Q: The target is the probable transcriptional regulator YgiV from Escherichia coli O157:H7: MTNLTLDVNIIDFPSIPVAMLPHRCRPELLNYSVAKFIMWRKETGLSPVNQSQTFGVAWDDPATTAPEAFRFDICGSVSEPIPDNRYGVSNGELTGGRYAVARHVGELDDISHTIWGIIRHWLPASGEKMRKAPILFHYTNLAEGVTEQRLETNVYVPLA

The starting design is a 79-residue minibinder: MEEEVKEIFPSKEILIAFLEFFLRDFGEGENEEIIKRLIEEVDEDNKKEILEELLNLVGLDLEEFLREARFFYRRLRRR

Modelled complex:
Amino acid sequence: MTNLTLDVNIIDFPSIPVAMLPHRCRPELLNYSVAKFIMWRKETGLSPVNQSQTFGVAWDDPATTAPEAFRFDICGSVSEPIPDNRYGVSNGELTGGRYAVARHVGELDDISHTIWGIIRHWLPASGEKMRKAPILFHYTNLAEGVTEQRLETNVYVPLA
Amino acid sequence: MEEEVKEIFPSKEILIAFLEFFLRDFGEGENEEIIKRLIEEVDEDNKKEILEELLNLVGLDLEEFLREARFFYRRLRRR
Repeated sequence: MTNLTLDVNIIDFPSIPVAMLPHRCRPELLNYSVAKFIMWRKETGLSPVNQSQTFGVAWDDPATTAPEAFRFDICGSVSEPIPDNRYGVSNGELTGGRYAVARHVGELDDISHTIWGIIRHWLPASGEKMRKAPILFHYTNLAEGVTEQRLETNVYVPLA
Repeated sequence: MEEEVKEIFPSKEILIAFLEFFLRDFGEGENEEIIKRLIEEVDEDNKKEILEELLNLVGLDLEEFLREARFFYRRLRRR
């Protein structure tokens, strides 16, 4: 047994309609997009943080992607369509399908370790193949005001 | 909160870029002059005050913003 004992489950992820704010610039400015999404949520109430699911959609690895080519989407689940707005939030959908899922708790630097544990260790051992689709982060306790050590994120790696 | 602001904005240049995006997208009327002043005033020792003033201008609370920001970007940082 190595030091990577992840509890990885395969699930059929449902397609989820979302309010989507694409971030298409260098990763260190993602917090601007976060600010806009919070403003949009407060103005409209269409994806309230305490009654909705919050996701990140990572298309690119920031360590290996030129900053100007970096793509990340900030998403909140919705039950009705999004009207035009000044924030750039639009109608989107998280793609349903098969995913490998592991729970991550705590520090941000450790989440890359969880992603790596799925992709580099679990995938080869399982015989599964990764699908060309983004990694999803489900921020499960975003609204609870917990400490950073208690932040919980489910990491979804798309499977073929 | 001052430690969290320094973590998210490790240099004044990153905070200036953040403010410049707000200027571009929300810099009309009185907001334009206020945001331009904030950009001129940013220094390494006043980042929290500058950030809080900008956030209040656009209807956000500093604590609320920092709470959510730590989920998104800090989750992707390497090293």

How does it sit?

A: All structures and binding effects here are computed, not measured. Binder helix 2 lays F18, F21 and F22 around target Y32. Helix 5 sets F72 among target V34, I74 and Y139, with arginines reaching target D109 and E148.

Q: What do F to N at position 21, F to A at 71 and R to P at 75 do to binding?

A: They strengthen predicted binding, making this the working design. Binder N21 keeps a backbone hydrogen bond to target Y32. In helix 5, A71 retains only target Y139, while P75 trades target G106 and L108 for F137. Smaller side chains may fit better, but no mutation is isolated.

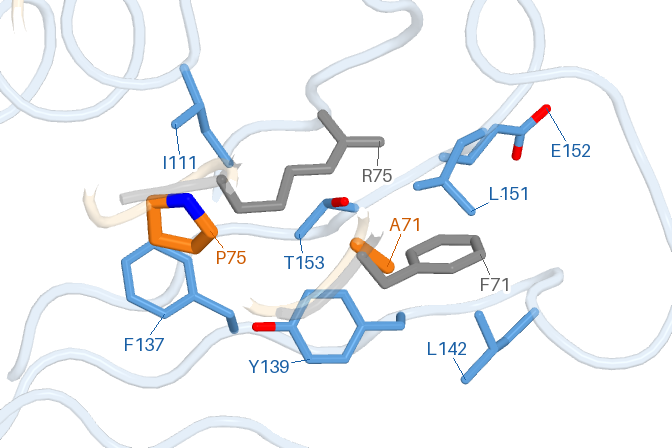
R to P at 75 and F to A at 71 near target F137 and Y139, with old side chains gray, new ones orange and target residues blue. The close-ups each come from a single predicted structure, whose polar contacts are dashed; the text goes by what most predictions agree on, which may be fewer bonds.

Q: After F to V at position 22, F to M at 26 and A to F at 69, how well does it bind?

A: Far less well, the predictions say. Both helix 2 positions lose target M39, binder F69 presses against target N31, V34 and I38, and the pose shifts. Lost aromatic packing or added bulk could be responsible.

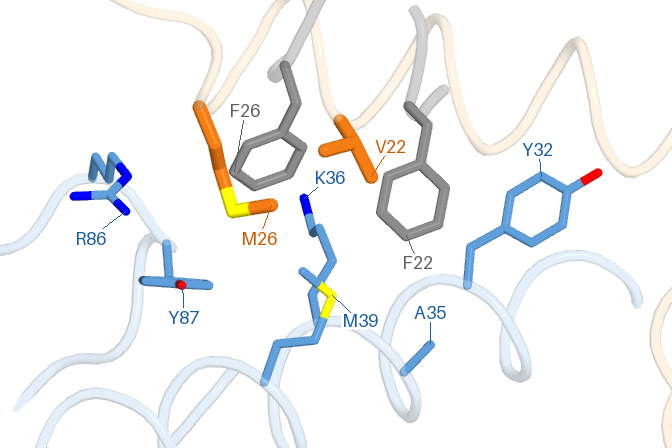
F to M at 26 and F to V at 22, near target Y32 and M39.

Q: Briefly, how do R to E at position 67, E to A at 68 and L to R at 76 change binding?

A: They leave predicted binding about as is. In helix 5, positions 67 and 68 loosen their contacts, while 76 swaps a hydrophobic patch for a possibly compensating salt bridge to target D61.

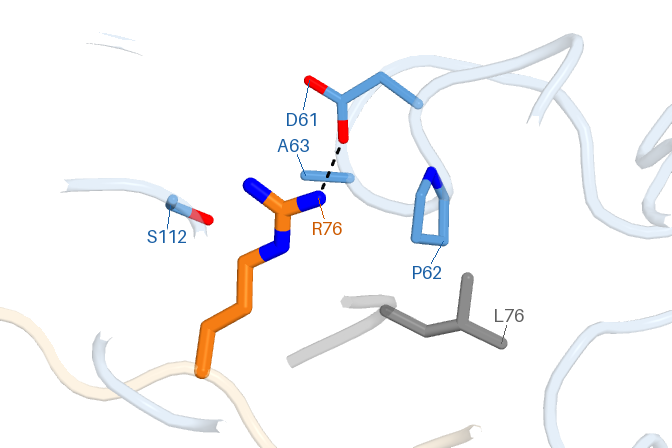
L to R at 76 near target D61, with the old binder overlaid on the new pose.

Q: Is the variant with I to N at position 14, F to Y at 22 and R to S at 74 predicted to bind more strongly?

A: No, it appears comparable. Binder N14 lets go of target E28, Y22 keeps target Y32 and M39, and S74 exchanges hydrogen bonds to target H104 and G106 for contact with L108.

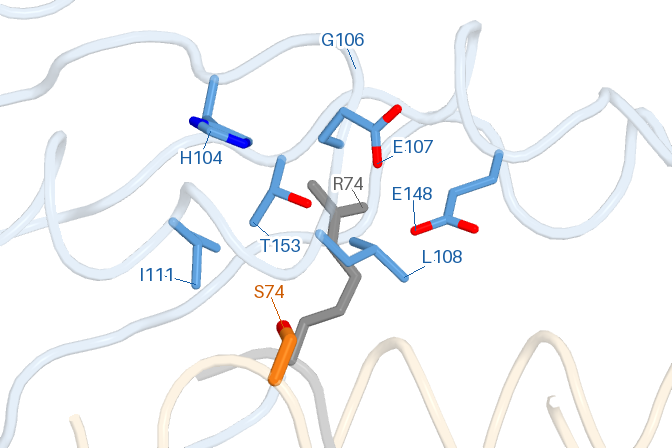
R to S at 74, near target H104 and L108.

Q: Do F to K at position 22, F to W at 26 and R to H at 74 make a better binder?

A: No, a far worse one is predicted. The pose shifts: binder K22 and W26 turn to target E43, and H74 moves to target N31. Disrupting helix 2's hydrophobic face may be the cause.

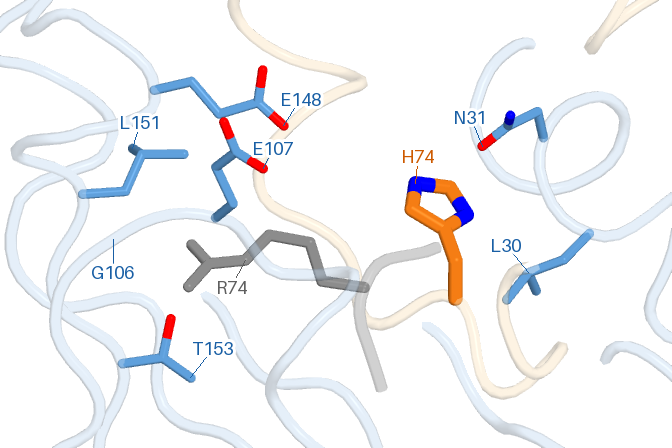
R to H at 74, with target N31 and G106.

Q: Does the variant with F to M at position 22, E to H at 68 and Y to M at 73 show enhanced affinity?

A: Yes, slightly, by prediction, and it becomes the working design. Flexible M73 settles against target E28, L30 and N31, where tyrosine only grazed the surface, which may help. Binder H68 keeps target I38 and L142; M22 retains only target Y32.

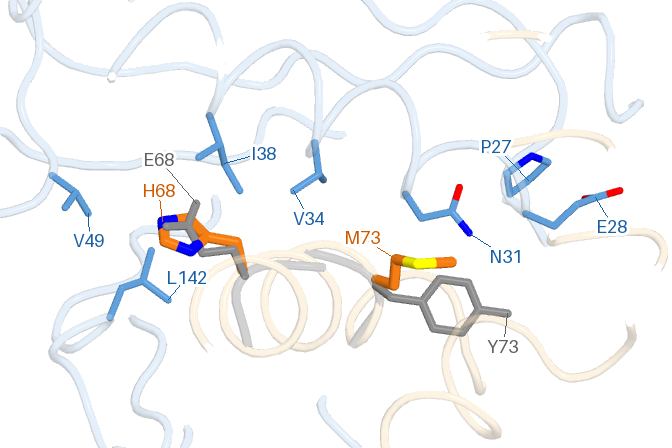
E to H at 68 and Y to M at 73, near target I38 and N31.

Q: What do F to Y at position 65, F to I at 72 and L to V at 76 do to binding?

A: Nothing notable; predicted binding holds steady. In helix 5, Y65 adds a hydrogen bond to target N31's backbone. The smaller I72 loses target T54 and G56 but keeps its hydrophobic neighbours, as does V76.

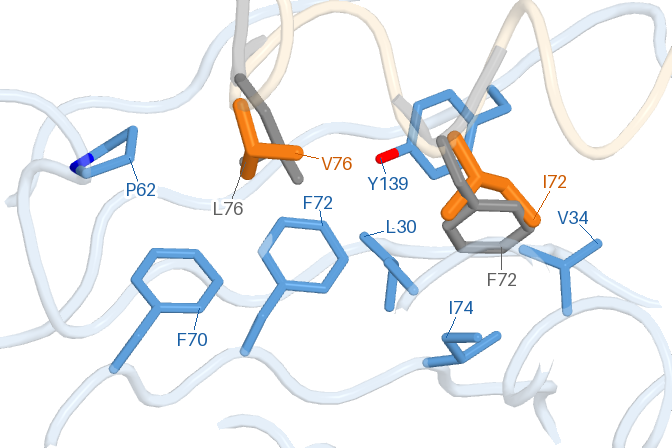
F to I at 72 and L to V at 76, near target I74 and F70.

Q: After S to N at position 11, F to L at 72 and R to S at 74, how well does it bind?

A: About as well as before, by prediction. Loop position 11 stays off the interface, L72 still meets target V34, I74 and Y139, and S74 gives up arginine's hydrogen bonds.

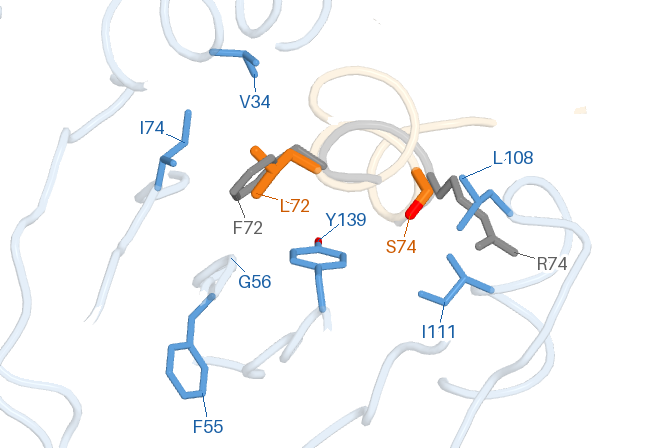
F to L at 72 and R to S at 74, near target Y139 and L108.

Q: How do A to L at position 71, F to H at 72 and P to M at 75 change binding?

A: They leave modelled binding much the same. Binder L71 adds target L142, H72 hydrogen-bonds to target Y139, and M75 reaches target A58 and P62. Contacts lost elsewhere may offset these.

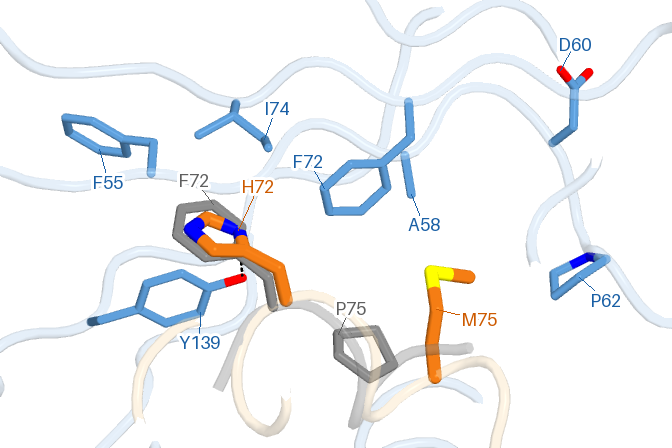
F to H at 72 and P to M at 75, near target Y139 and P62.

Q: Is the variant with N to M at position 21, R to Q at 70 and A to I at 71 predicted to bind more strongly?

A: No, it looks similar. Binder M21 holds target Y32 as before, Q70 loses the salt bridge to target E148, and I71 adds target L108 and L142, perhaps an even trade.

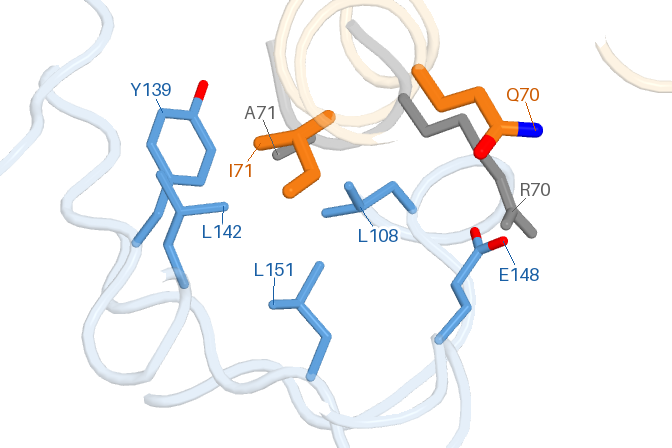
A to I at 71 and R to Q at 70, near target L142 and E148.

Q: Do N to K at position 21, M to F at 73 and L to R at 76 improve the binder?

A: No, it is predicted to be worse. Binder K21 keeps target Y32, but F73 leaves target E28, L30 and N31 for L108. R76 abandons its hydrophobic patch, this time without a salt bridge, which may contribute.

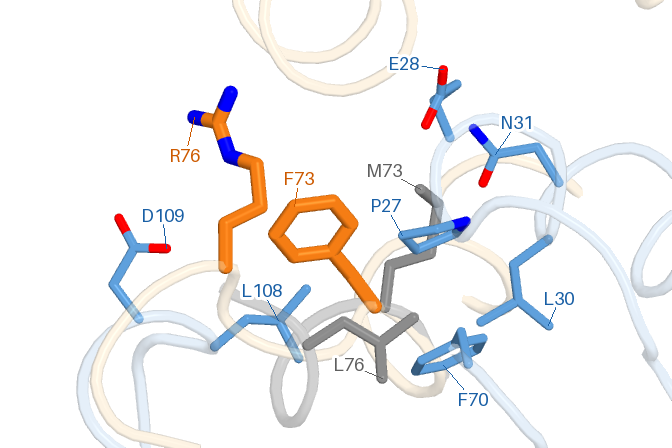
M to F at 73 and L to R at 76, with target L30, F70 and L108.

Q: Do I to V at position 8, L to A at 54, R to A at 74 and L to V at 76 enhance affinity?

A: Yes, predicted affinity rises slightly, and this becomes the working design. V8 in helix 1 gains a backbone hydrogen bond to target N31, while A54 in helix 4 lies off the interface. A74 trades its hydrogen bonds for contact with target L108, and V76 keeps only target F70 and F72. These contacts don't clearly explain the gain.

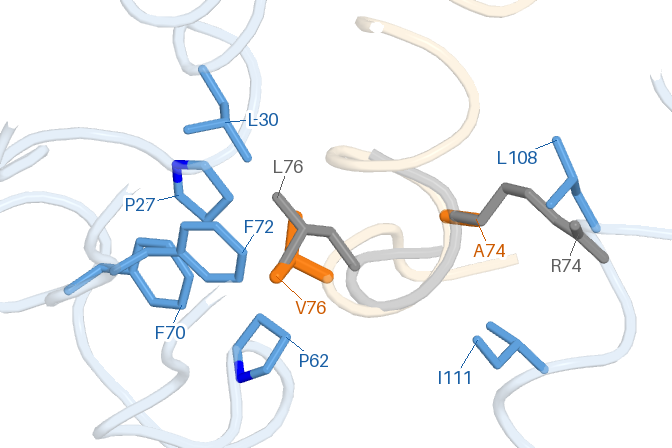
L to V at 76 and R to A at 74, near target F70 and L108.

Q: What do N to T at position 21, M to F at 22, F to Y at 65 and A to S at 74 do?

A: Computed binding holds steady. Binder T21 loses the hydrogen bond to target Y32, while Y65 gains one to target N31. F22 restores packing against target Y32 and M39, and S74 stays against target L108.

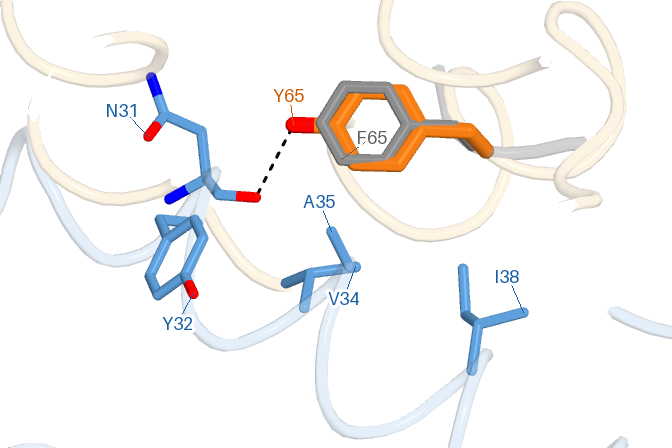
F to Y at 65, near target N31 and I38.

Q: After K to R at position 6, S to N at 11 and F to I at 72, how well does it bind?

A: It is expected to bind about as well. Positions 6 and 11 make no lasting contact, and I72 keeps target V34, I74 and Y139, suggesting this pocket doesn't require a ring.

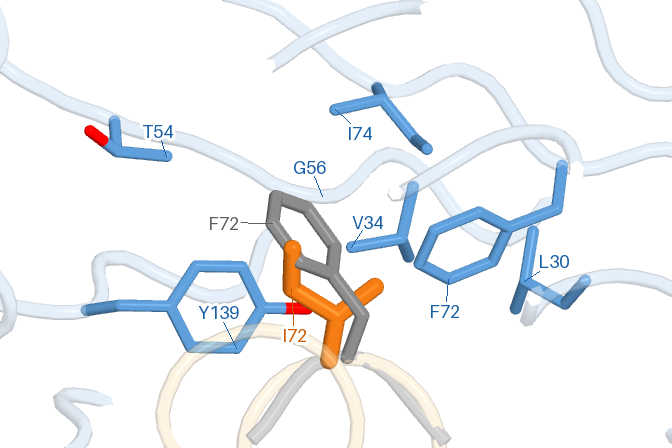
F to I at 72, near target V34, I74 and Y139.

Q: How do R to Y at position 67, H to I at 68, A to I at 74 and V to L at 76 change binding?

A: They erode predicted binding slightly. Binder Y67 loses arginine's hydrogen bonds to the backbone of target N141, L142, E144 and V146, and I68 swaps target L142 for V34. Wider packing at 74 and 76 apparently doesn't compensate.

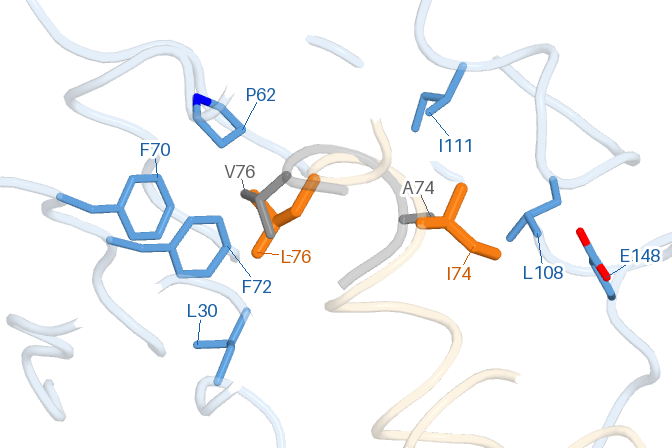
V to L at 76 and A to I at 74, near target P62 and I111.

Q: Is the variant with I to T at position 14, M to F at 22, E to D at 64 and H to W at 68 predicted to bind more strongly?

A: No, it appears comparable. Binder T14 loses target E28, and the shorter D64 drops the salt bridge to target K42. F22 reaching target M39, and W68 reaching target V49 and T54, may balance that.

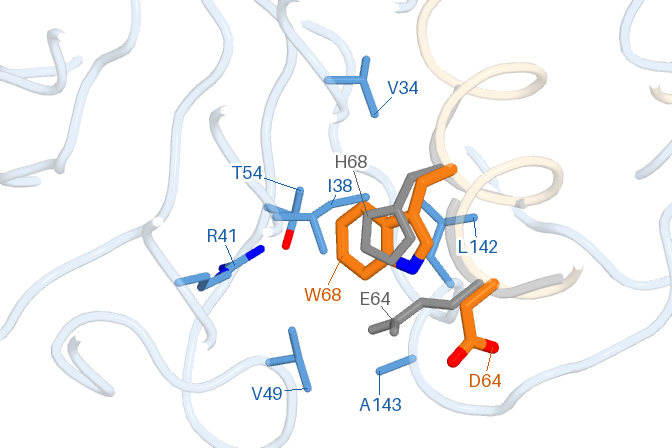
H to W at 68 and E to D at 64, near target I38 and V49.

Q: Do L to Y at position 60, R to V at 67, M to A at 73 and R to Y at 77 make a better binder?

A: No, a worse one, by prediction. The binder's loop residue Y60 loses target A35 and M39, V67 loses the backbone hydrogen bonds, and A73 loses contact. Y77 replaces the salt bridge to target D109 with a hydrogen bond. Any of these could matter.

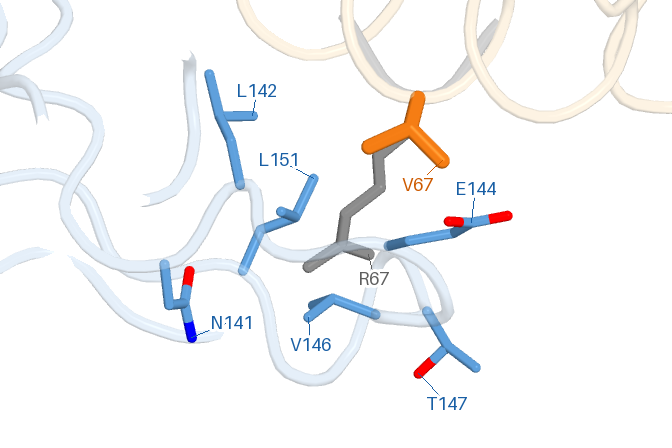
R to V at 67, near target L142 and V146.

Q: Do I to N at position 14, R to L at 67 and V to I at 76 enhance affinity?

A: No, predicted affinity is comparable. Binder L67 also forfeits arginine's hydrogen bonds, so they seem dispensable here. Meanwhile N14 hydrogen-bonds to target E28 and N31, and I76 adds target P27, L30 and P62.

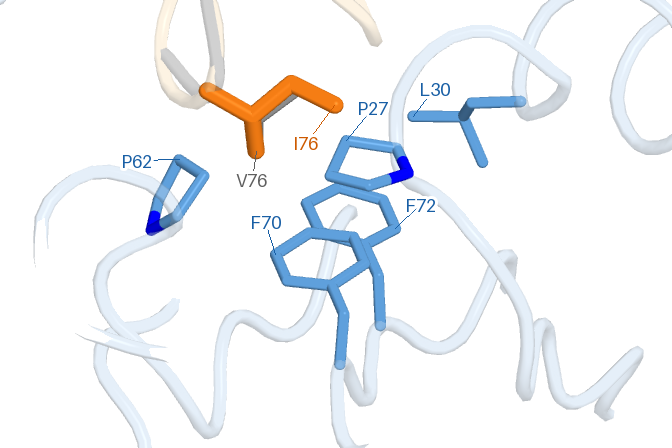
V to I at 76, near target P27, L30 and P62.

Q: What do M to H at position 73, A to Y at 74 and R to H at 79 do to binding?

A: Nothing notable is predicted. Binder H73 loses methionine's packing, possibly offset by hydrogen bonds from Y74 to target H104 and nearby backbone, and from the terminal H79 to target D61.

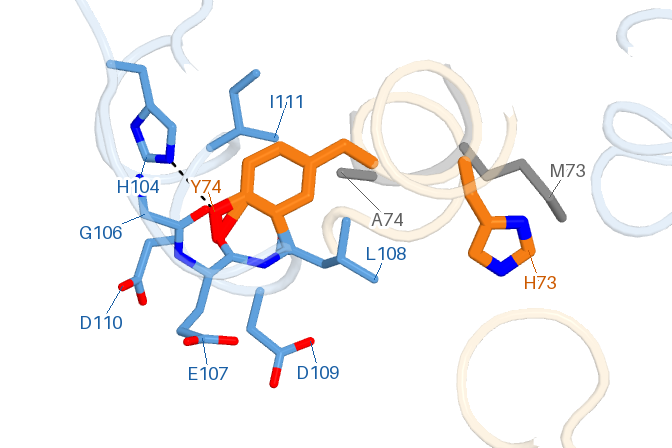
A to Y at 74 and M to H at 73, near target H104 and L108.

Q: Which design is best overall?

A: The working design, predicted to bind far better than the start. It carries V8, N21, M22, A54, H68, A71, M73, A74, P75 and V76: MEEEVKEVFPSKEILIAFLENMLRDFGEGENEEIIKRLIEEVDEDNKKEILEEALNLVGLDLEEFLRHARAFMAPVRRR

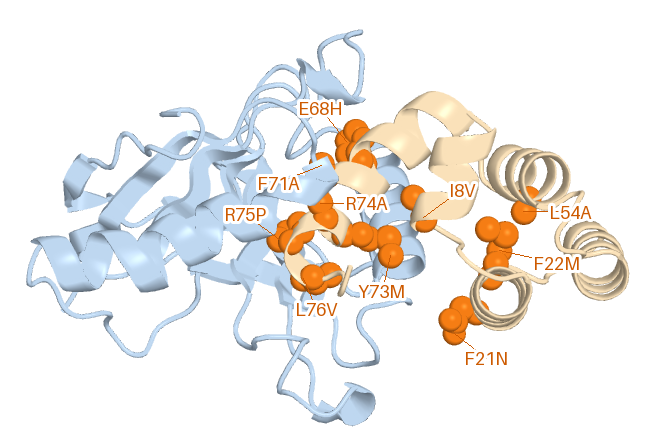
The final complex, with the target pale blue, the binder pale orange and mutated side chains as orange spheres.

Q: What does this target want from a binder?

A: The predictions favor a hydrophobic core with polar edges, though grouped mutations make each position's role an inference. In helix 2, they favor aromatic F18 and F26 against target Y32 and M39. In helix 5, they favor an aromatic at 65, phenylalanine or another sizeable uncharged residue at 72, methionine at 73 and an aliphatic residue at 76. Positions 21, 71 and 74 tolerate variety and need no bulk.

At the edges, the favored design pairs binder R67 with the backbone around target L142, and E64, R70 and R77 with target K42, E148 and D109, though the contacts at 64, 67 and 70 appear tradable. The predictions argue against removing the packing at 73 together with contacts at 76, or at 60, 67 and 77. Above all, they argue against replacing 22 and 26 together, a feature of both variants that shift the pose.